# Shaping a minibinder for an Acidovorax HNH protein

Our target is an HNH domain-containing protein from unclassified Acidovorax.

Target sequence: MKKLASLRRKAFQAQNCRCFYCQLPMWDGDGEAEFVERYHLTVALARLLRATAEHLEARQDGGRDTAANIAAACFHCNSMRHKGRPRAAPSPVQYRNRVQARIAAGKWHPAIKHLQKADQAGIVS

Starting binder: SRRADFAEVKRLWAEALGVPPEDNPDYRELLAALEDADDDYFPQTLLIIIDSPDFRRSLRRLPGASDAGVERLRRYLEEVDRRRRRRQ

Backbone model:
Amino acid sequence: MKKLASLRRKAFQAQNCRCFYCQLPMWDGDGEAEFVERYHLTVALARLLRATAEHLEARQDGGRDTAANIAAACFHCNSMRHKGRPRAAPSPVQYRNRVQARIAAGKWHPAIKHLQKADQAGIVS
Amino acid sequence: SRRADFAEVKRLWAEALGVPPEDNPDYRELLAALEDADDDYFPQTLLIIIDSPDFRRSLRRLPGASDAGVERLRRYLEEVDRRRRRRQ
């Protein structure tokens, strides 16, 4: 297993399979089909919830591949943090606060209503 | 307006894939979820999707899909996002 993939997997498990930023459930490795069935998602929505290796401090800023610097973030949150700005992503703290505020309003993640329905039906723990 | 922007996105999405949205339920549900979310970030979310390897693999399975259609969709999404940023 590559070092970065191993760090992602460890962070994923330490985070109880939830995104560092939005805290929604994620899947990793070969888990797509089970995740789709469990949460009644389409494949397109489930792929936004794939776990990725998130560098809290970017490599260009001196960030290293260490357990302290690698979190598990869903594809949506990781991609959105780095999208549209060629020079700088927001800090992890600033970004997490923004994401949490929008999640609290029932927004941000396209899969949020599917996941909320699963919670209300008692399908997920 | 946001509603008008989504109507155009749905049209351009269908052109890019070469199928009506009703014939590709996976992306129909995605677009519906984004429209229903009442969130100004939808252009950025769609841009990360169309740039993803998973989306490109999906296009290869669709005989009517076109790179030119995807580029028209990308340019429109970038314009919608630019208008949103200017309103800040």

Every structure and binding effect we discuss is computed, not measured.

## Round 1

We begin with p.Thr45Arg and p.Leu47Gly in the binder's third helix, and the pair ranks far worse than the starting design, our first template. Originally, Thr45 hydrogen-bonds to target His76 and Leu47 rests against target Lys83. Now the binder cannot be placed reliably. Arginine may fit poorly, or glycine may loosen the helix, but we cannot separate the two.

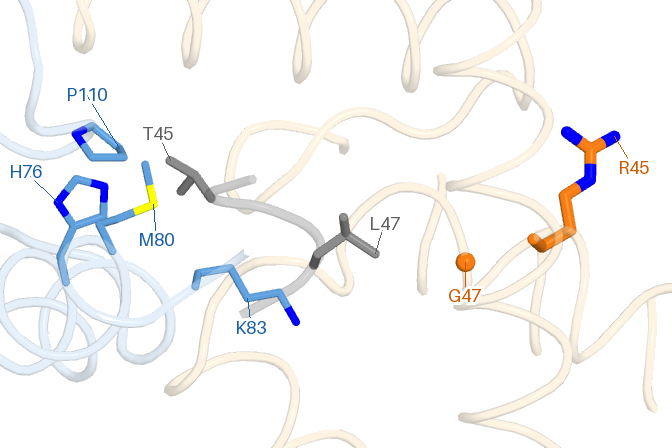
Mutations p.Thr45Arg and p.Leu47Gly are overlaid on the earlier pose, with old side chains gray, new ones orange, and target His76, Met80, Lys83 and Pro110 blue. Dashes in these pictures mark polar contacts in a single prediction; a bond that most other predictions lack is treated as absent in the text.

## Round 2

Next, p.Val70Ala in helix 5 is expected to hurt. Neither side chain steadily touches the target, yet binder Asp26 and Asp39 each lose a hydrogen bond to it. Perhaps the larger valine supports the binder's own fold.

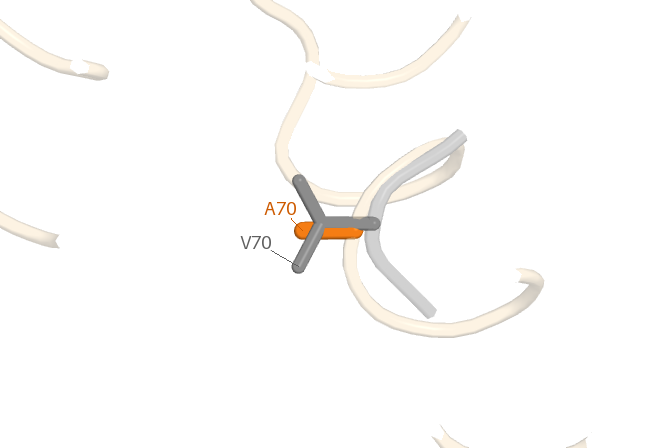
Here is p.Val70Ala, with no target residue close enough to draw.

## Round 3

With p.Leu47Glu, the design ranks about the same. Glutamate keeps leucine's contact with target Lys83 and adds a salt bridge, while binder Asp26 loses hydrogen bonds to target Thr42 and Ala44. These changes may cancel, and we keep the template.

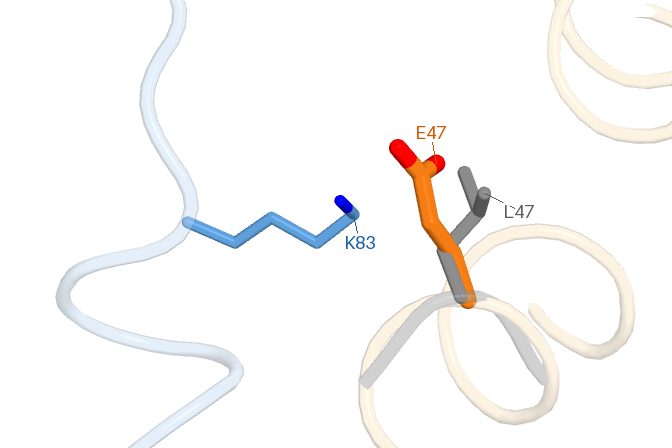
Mutation p.Leu47Glu appears beside target Lys83.

## Round 4

Together, p.Leu30Ile in helix 2 and p.Ile49Leu in helix 3 rank worse. Position 30 keeps target Ala44 and adds Leu45, but position 49 lets go of target Leu48. Both swaps preserve size and hydrophobicity, so branching probably matters at one site or both.

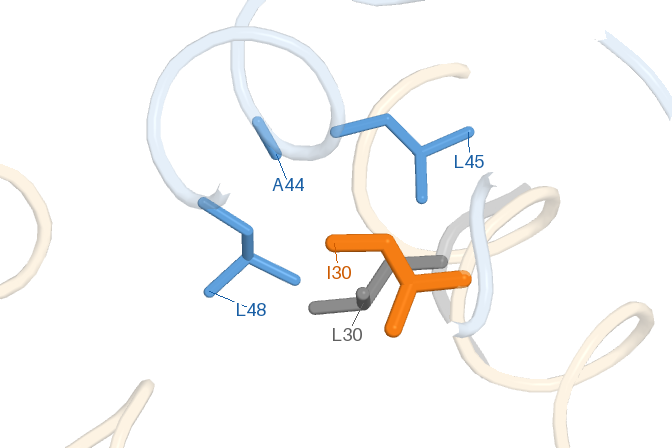
We see p.Leu30Ile with target Ala44, Leu45 and Leu48.

## Round 5

Mutation p.Phe42Trp in helix 3 is expected to help, and it enters the template. Neither ring makes a lasting target contact. Elsewhere, binder Thr45 gains contact with target Pro110, while binder Asp26 loses two hydrogen bonds. The contacts do not readily explain the improvement.

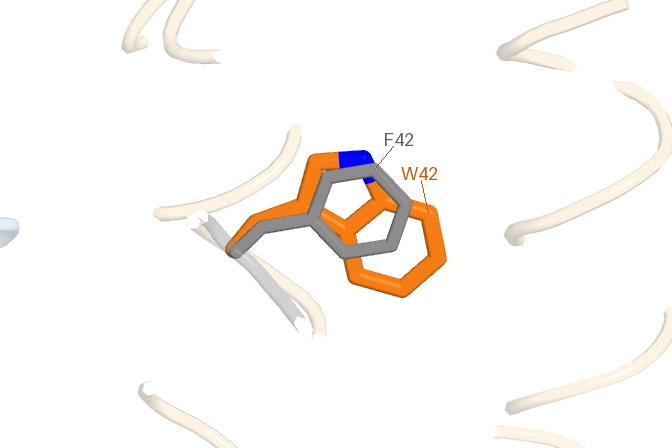
This is p.Phe42Trp, with no target residue in drawing range.

## Round 6

In helix 4, p.Ser58Asp ranks better, so we carry it forward too. Serine has no steady partner on the target, whereas aspartate forms a salt bridge with target Arg47. That charge pairing plausibly drives the gain, although binder Asp26 also recovers its hydrogen bonds to target Thr42 and Ala44.

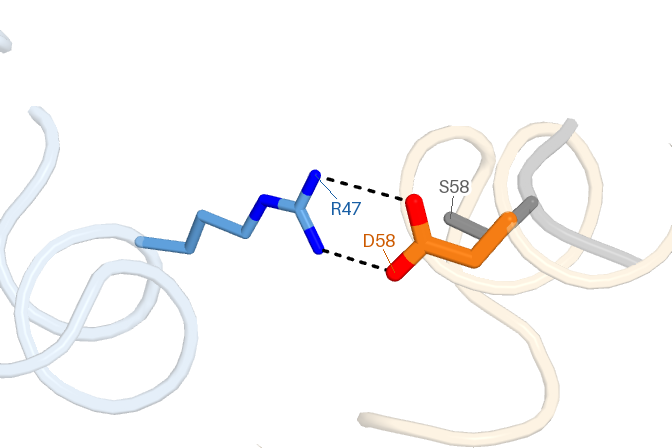
Mutation p.Ser58Asp is shown with target Arg47.

## Round 7

Reversing a charge in helix 2, p.Glu29Lys is expected to hurt. Glutamate lies against target Thr42, but lysine only grazes it, and binder Asp26 loses its hydrogen bond to that threonine. A positive charge may be unwelcome on a target so rich in arginine and lysine.

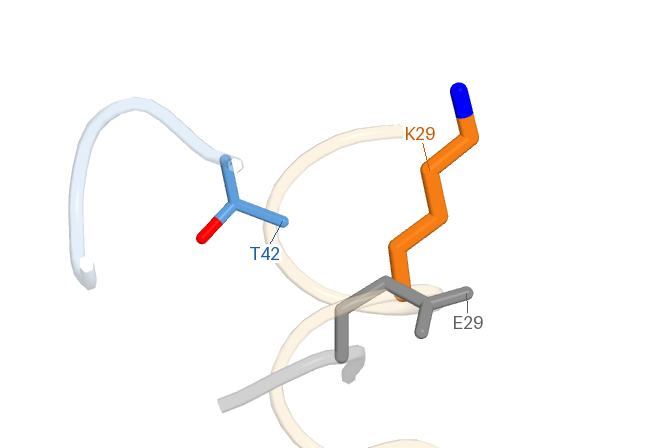
Here p.Glu29Lys appears with target Thr42.

## Round 8

In the loop before helix 3, p.Asp38Phe leaves the ranking essentially unchanged and is not kept. Both side chains merely brush target Lys107, so the ring finds little to cover. Binder Asp39 gains a salt bridge to target Arg102, possibly offsetting hydrogen bonds lost by binder Asp26.

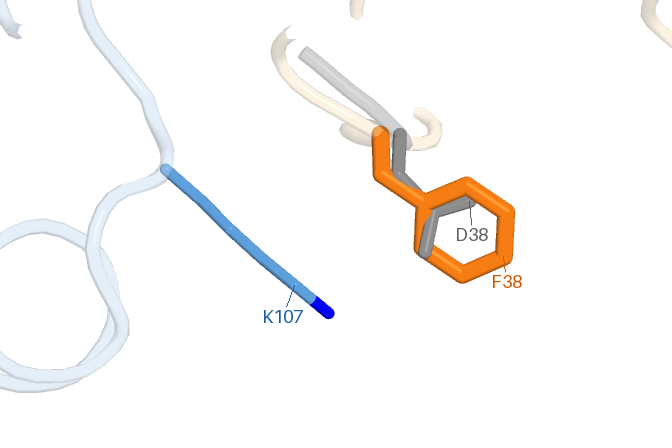
We see p.Asp38Phe near target Lys107.

## Round 9

Back in helix 2, p.Leu30Ala ranks far worse. Leucine spans target Ala44 and Leu45, while alanine reaches only Leu45. Binder Ile48 also loses touch with target His76. This nonpolar patch seems to need more bulk than a methyl group supplies.

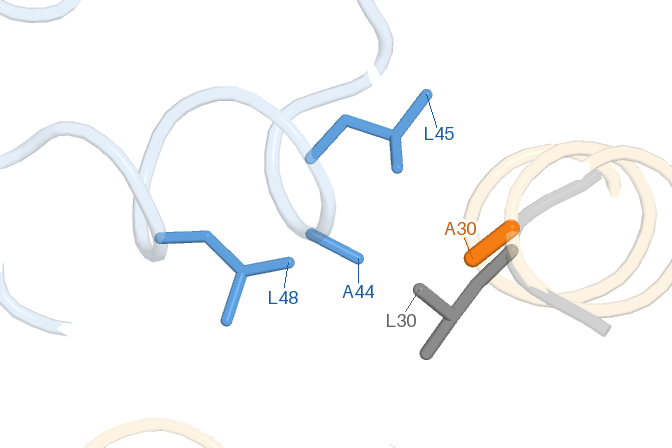
Mutation p.Leu30Ala is drawn with target Ala44, Leu45 and Leu48.

## Round 10

Lengthening an acid in helix 2, p.Asp26Glu ranks about level, and the template stands. Aspartate hydrogen-bonds to target Thr42 and the backbone of Val43 and Ala44. Glutamate keeps only the Val43 bond while leaning on Thr42 and Val43. One carboxylate bond to the backbone may be enough.

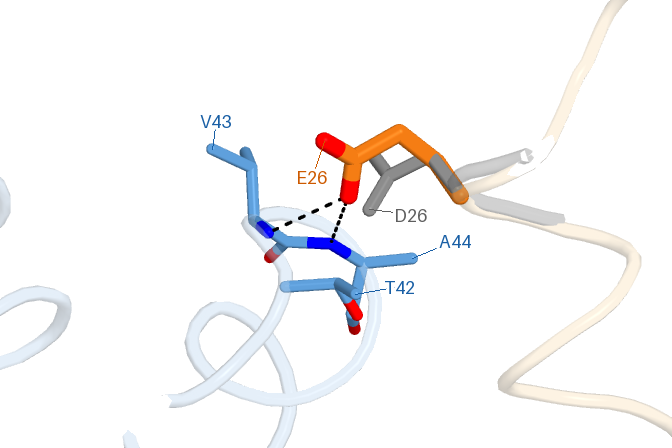
Here is p.Asp26Glu beside target Thr42, Val43 and Ala44.

## Round 11

Now comes p.Tyr41Phe, just before helix 3, and it is expected to hurt greatly. Tyrosine touches target Met80, Arg102 and Trp108. Phenylalanine loses Trp108, binder Asp39 loses its bond to that residue's backbone, and binder Thr45 sits less snugly against target His76. In this template, the hydroxyl may help position the loop.

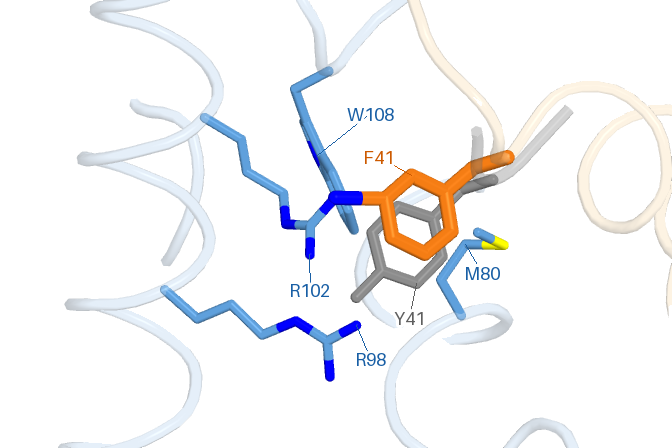
Mutation p.Tyr41Phe appears among target Met80, Arg98, Arg102 and Trp108.

## Round 12

With p.Asp58Gln, the design ranks worse. The salt bridge to target Arg47 disappears, and glutamine finds no stable replacement. Since neutral serine and glutamine both trail aspartate, negative charge is probably what counts here.

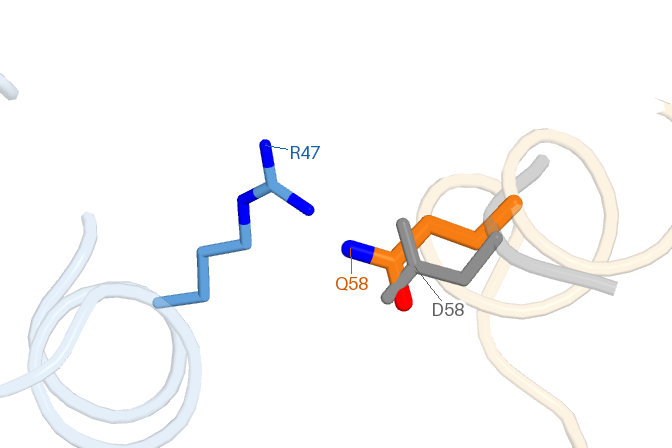
We see p.Asp58Gln with target Arg47.

## Round 13

Mutation p.Thr45Ala ranks far worse. Threonine nestles against target His76 and hydrogen-bonds to it, while alanine hardly reaches His76 or Met80. We can infer that this position benefits from a polar group with enough reach to meet the histidine.

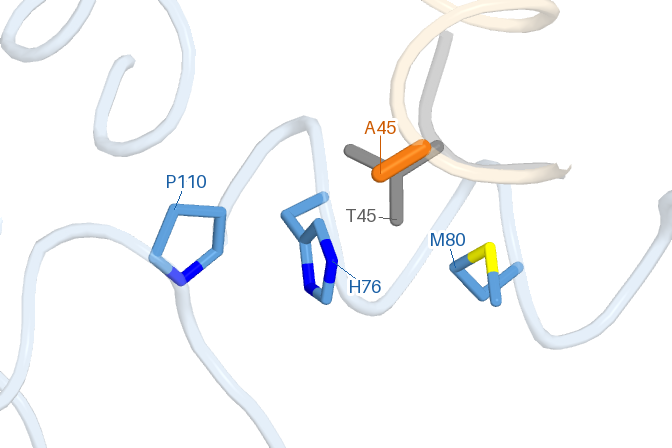
Here p.Thr45Ala is shown with target His76, Met80 and Pro110.

## Round 14

Combining p.Leu30Lys with p.Ser52Trp, in the loop after helix 3, is expected to hurt badly. The binder adopts a different pose. Position 30 leaves target Ala44 and Leu45 to hydrogen-bond with the backbone of target Ala67. Position 52 trades target Phe75 for Gln15, Phe20 and Gln23. Charge on a nonpolar patch, an oversized ring, or both could be responsible.

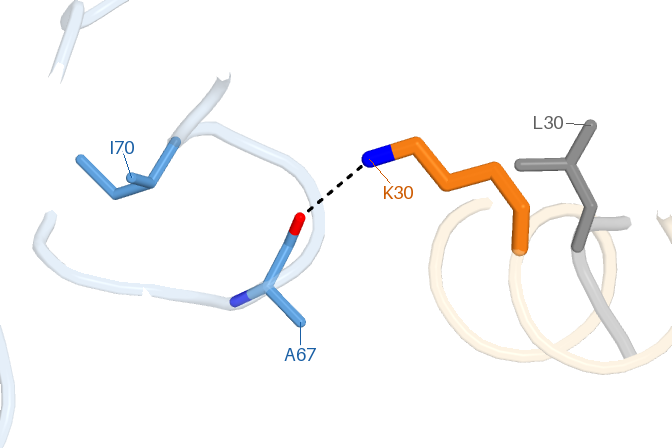
Mutation p.Leu30Lys appears near target Ala67 and Ile70, with the old binder overlaid on the new pose.

## Round 15

The helix 2 pair p.Asp26Thr and p.Tyr27Phe ranks far worse. Threonine still touches target Val43 and Ala44 but makes none of aspartate's hydrogen bonds, and position 27 slips off target Ala44. Binder Asp51 also loses its salt bridge to target Lys83. The missing backbone bonds are a plausible cause, though neither mutation is tested alone.

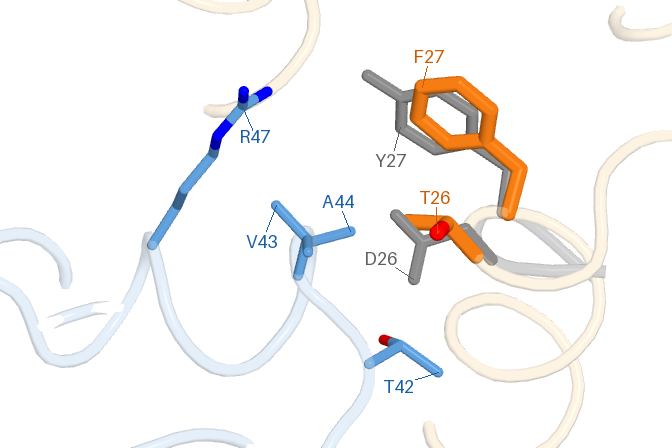
Mutations p.Asp26Thr and p.Tyr27Phe are drawn with target Thr42, Val43, Ala44 and Arg47.

## Round 16

Pairing p.Thr45Gln with the loop mutation p.Ala65Gly is expected to help, and both join the template. Glutamine preserves the hydrogen bond to target His76, adds one to the backbone of Trp108, and touches Met80 and Pro110. Binder Asp38 gains a salt bridge to target Arg102, though a few contacts elsewhere are lost.

Position 65 has no steady target contact before or after. The long reach of glutamine's amide is therefore the tempting explanation, but glycine may contribute.

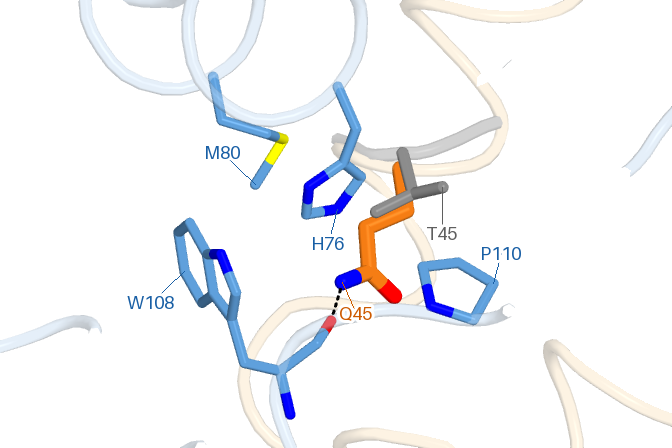
We see p.Thr45Gln among target His76, Met80, Trp108 and Pro110.

## Round 17

We revisit p.Tyr41Phe, which on this template ranks about the same and is not adopted. Unlike in round 11, phenylalanine retains target Met80, Arg102 and Trp108. Binder Asp38 and Asp40 lose salt bridges to target Arg102, while binder Asp39 regains its bond to the target's Trp108 backbone. Perhaps binder Gln45 now steadies this region, making the hydroxyl dispensable.

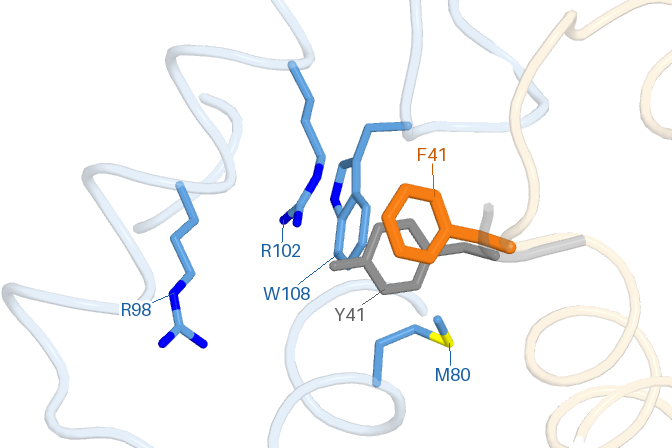
Here p.Tyr41Phe is shown with target Met80, Arg98, Arg102 and Trp108.

## What this target wants

The best design comes from round 16. It carries p.Phe42Trp, p.Thr45Gln, p.Ser58Asp and p.Ala65Gly, ranks far better than the start, and has a confidently predicted interface.

Final binder: SRRADFAEVKRLWAEALGVPPEDNPDYRELLAALEDADDDYWPQQLLIIIDSPDFRRDLRRLPGGSDAGVERLRRYLEEVDRRRRRRQ

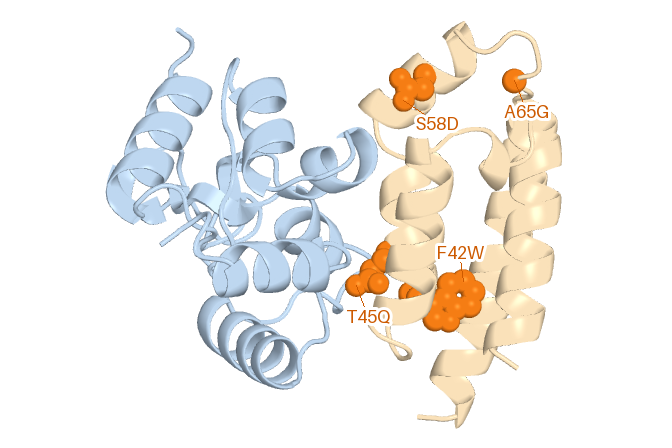
The final complex shows the target in pale blue and the binder in pale orange, with side chains that differ from the start as orange spheres.

The predictions favor a hydrogen-bonding side chain at binder position 45, facing target His76, with glutamine, tested alongside Gly65, doing best. Nearby, they favor an aromatic ring at 41 that reaches target Met80, Arg102 and Trp108, and tryptophan at 42 for reasons that remain unclear. Leucine at 30 suits the patch around target Ala44, while binder Ile48 and Ile49 supply further nonpolar contact.

They also favor acids: at 58 for target Arg47, and at 26 for the target backbone around Val43. Binder Asp38, Asp40, Asp51 and Asp54 add modelled salt bridges, though those from 38 and 40 appear expendable.

Finally, the predictions argue against alanine at 30, 45 or 70, lysine at 29, and removing the charge at 58. Tyrosine is the safer choice at 41, because the predicted cost of losing its hydroxyl depends on the rest of the binder.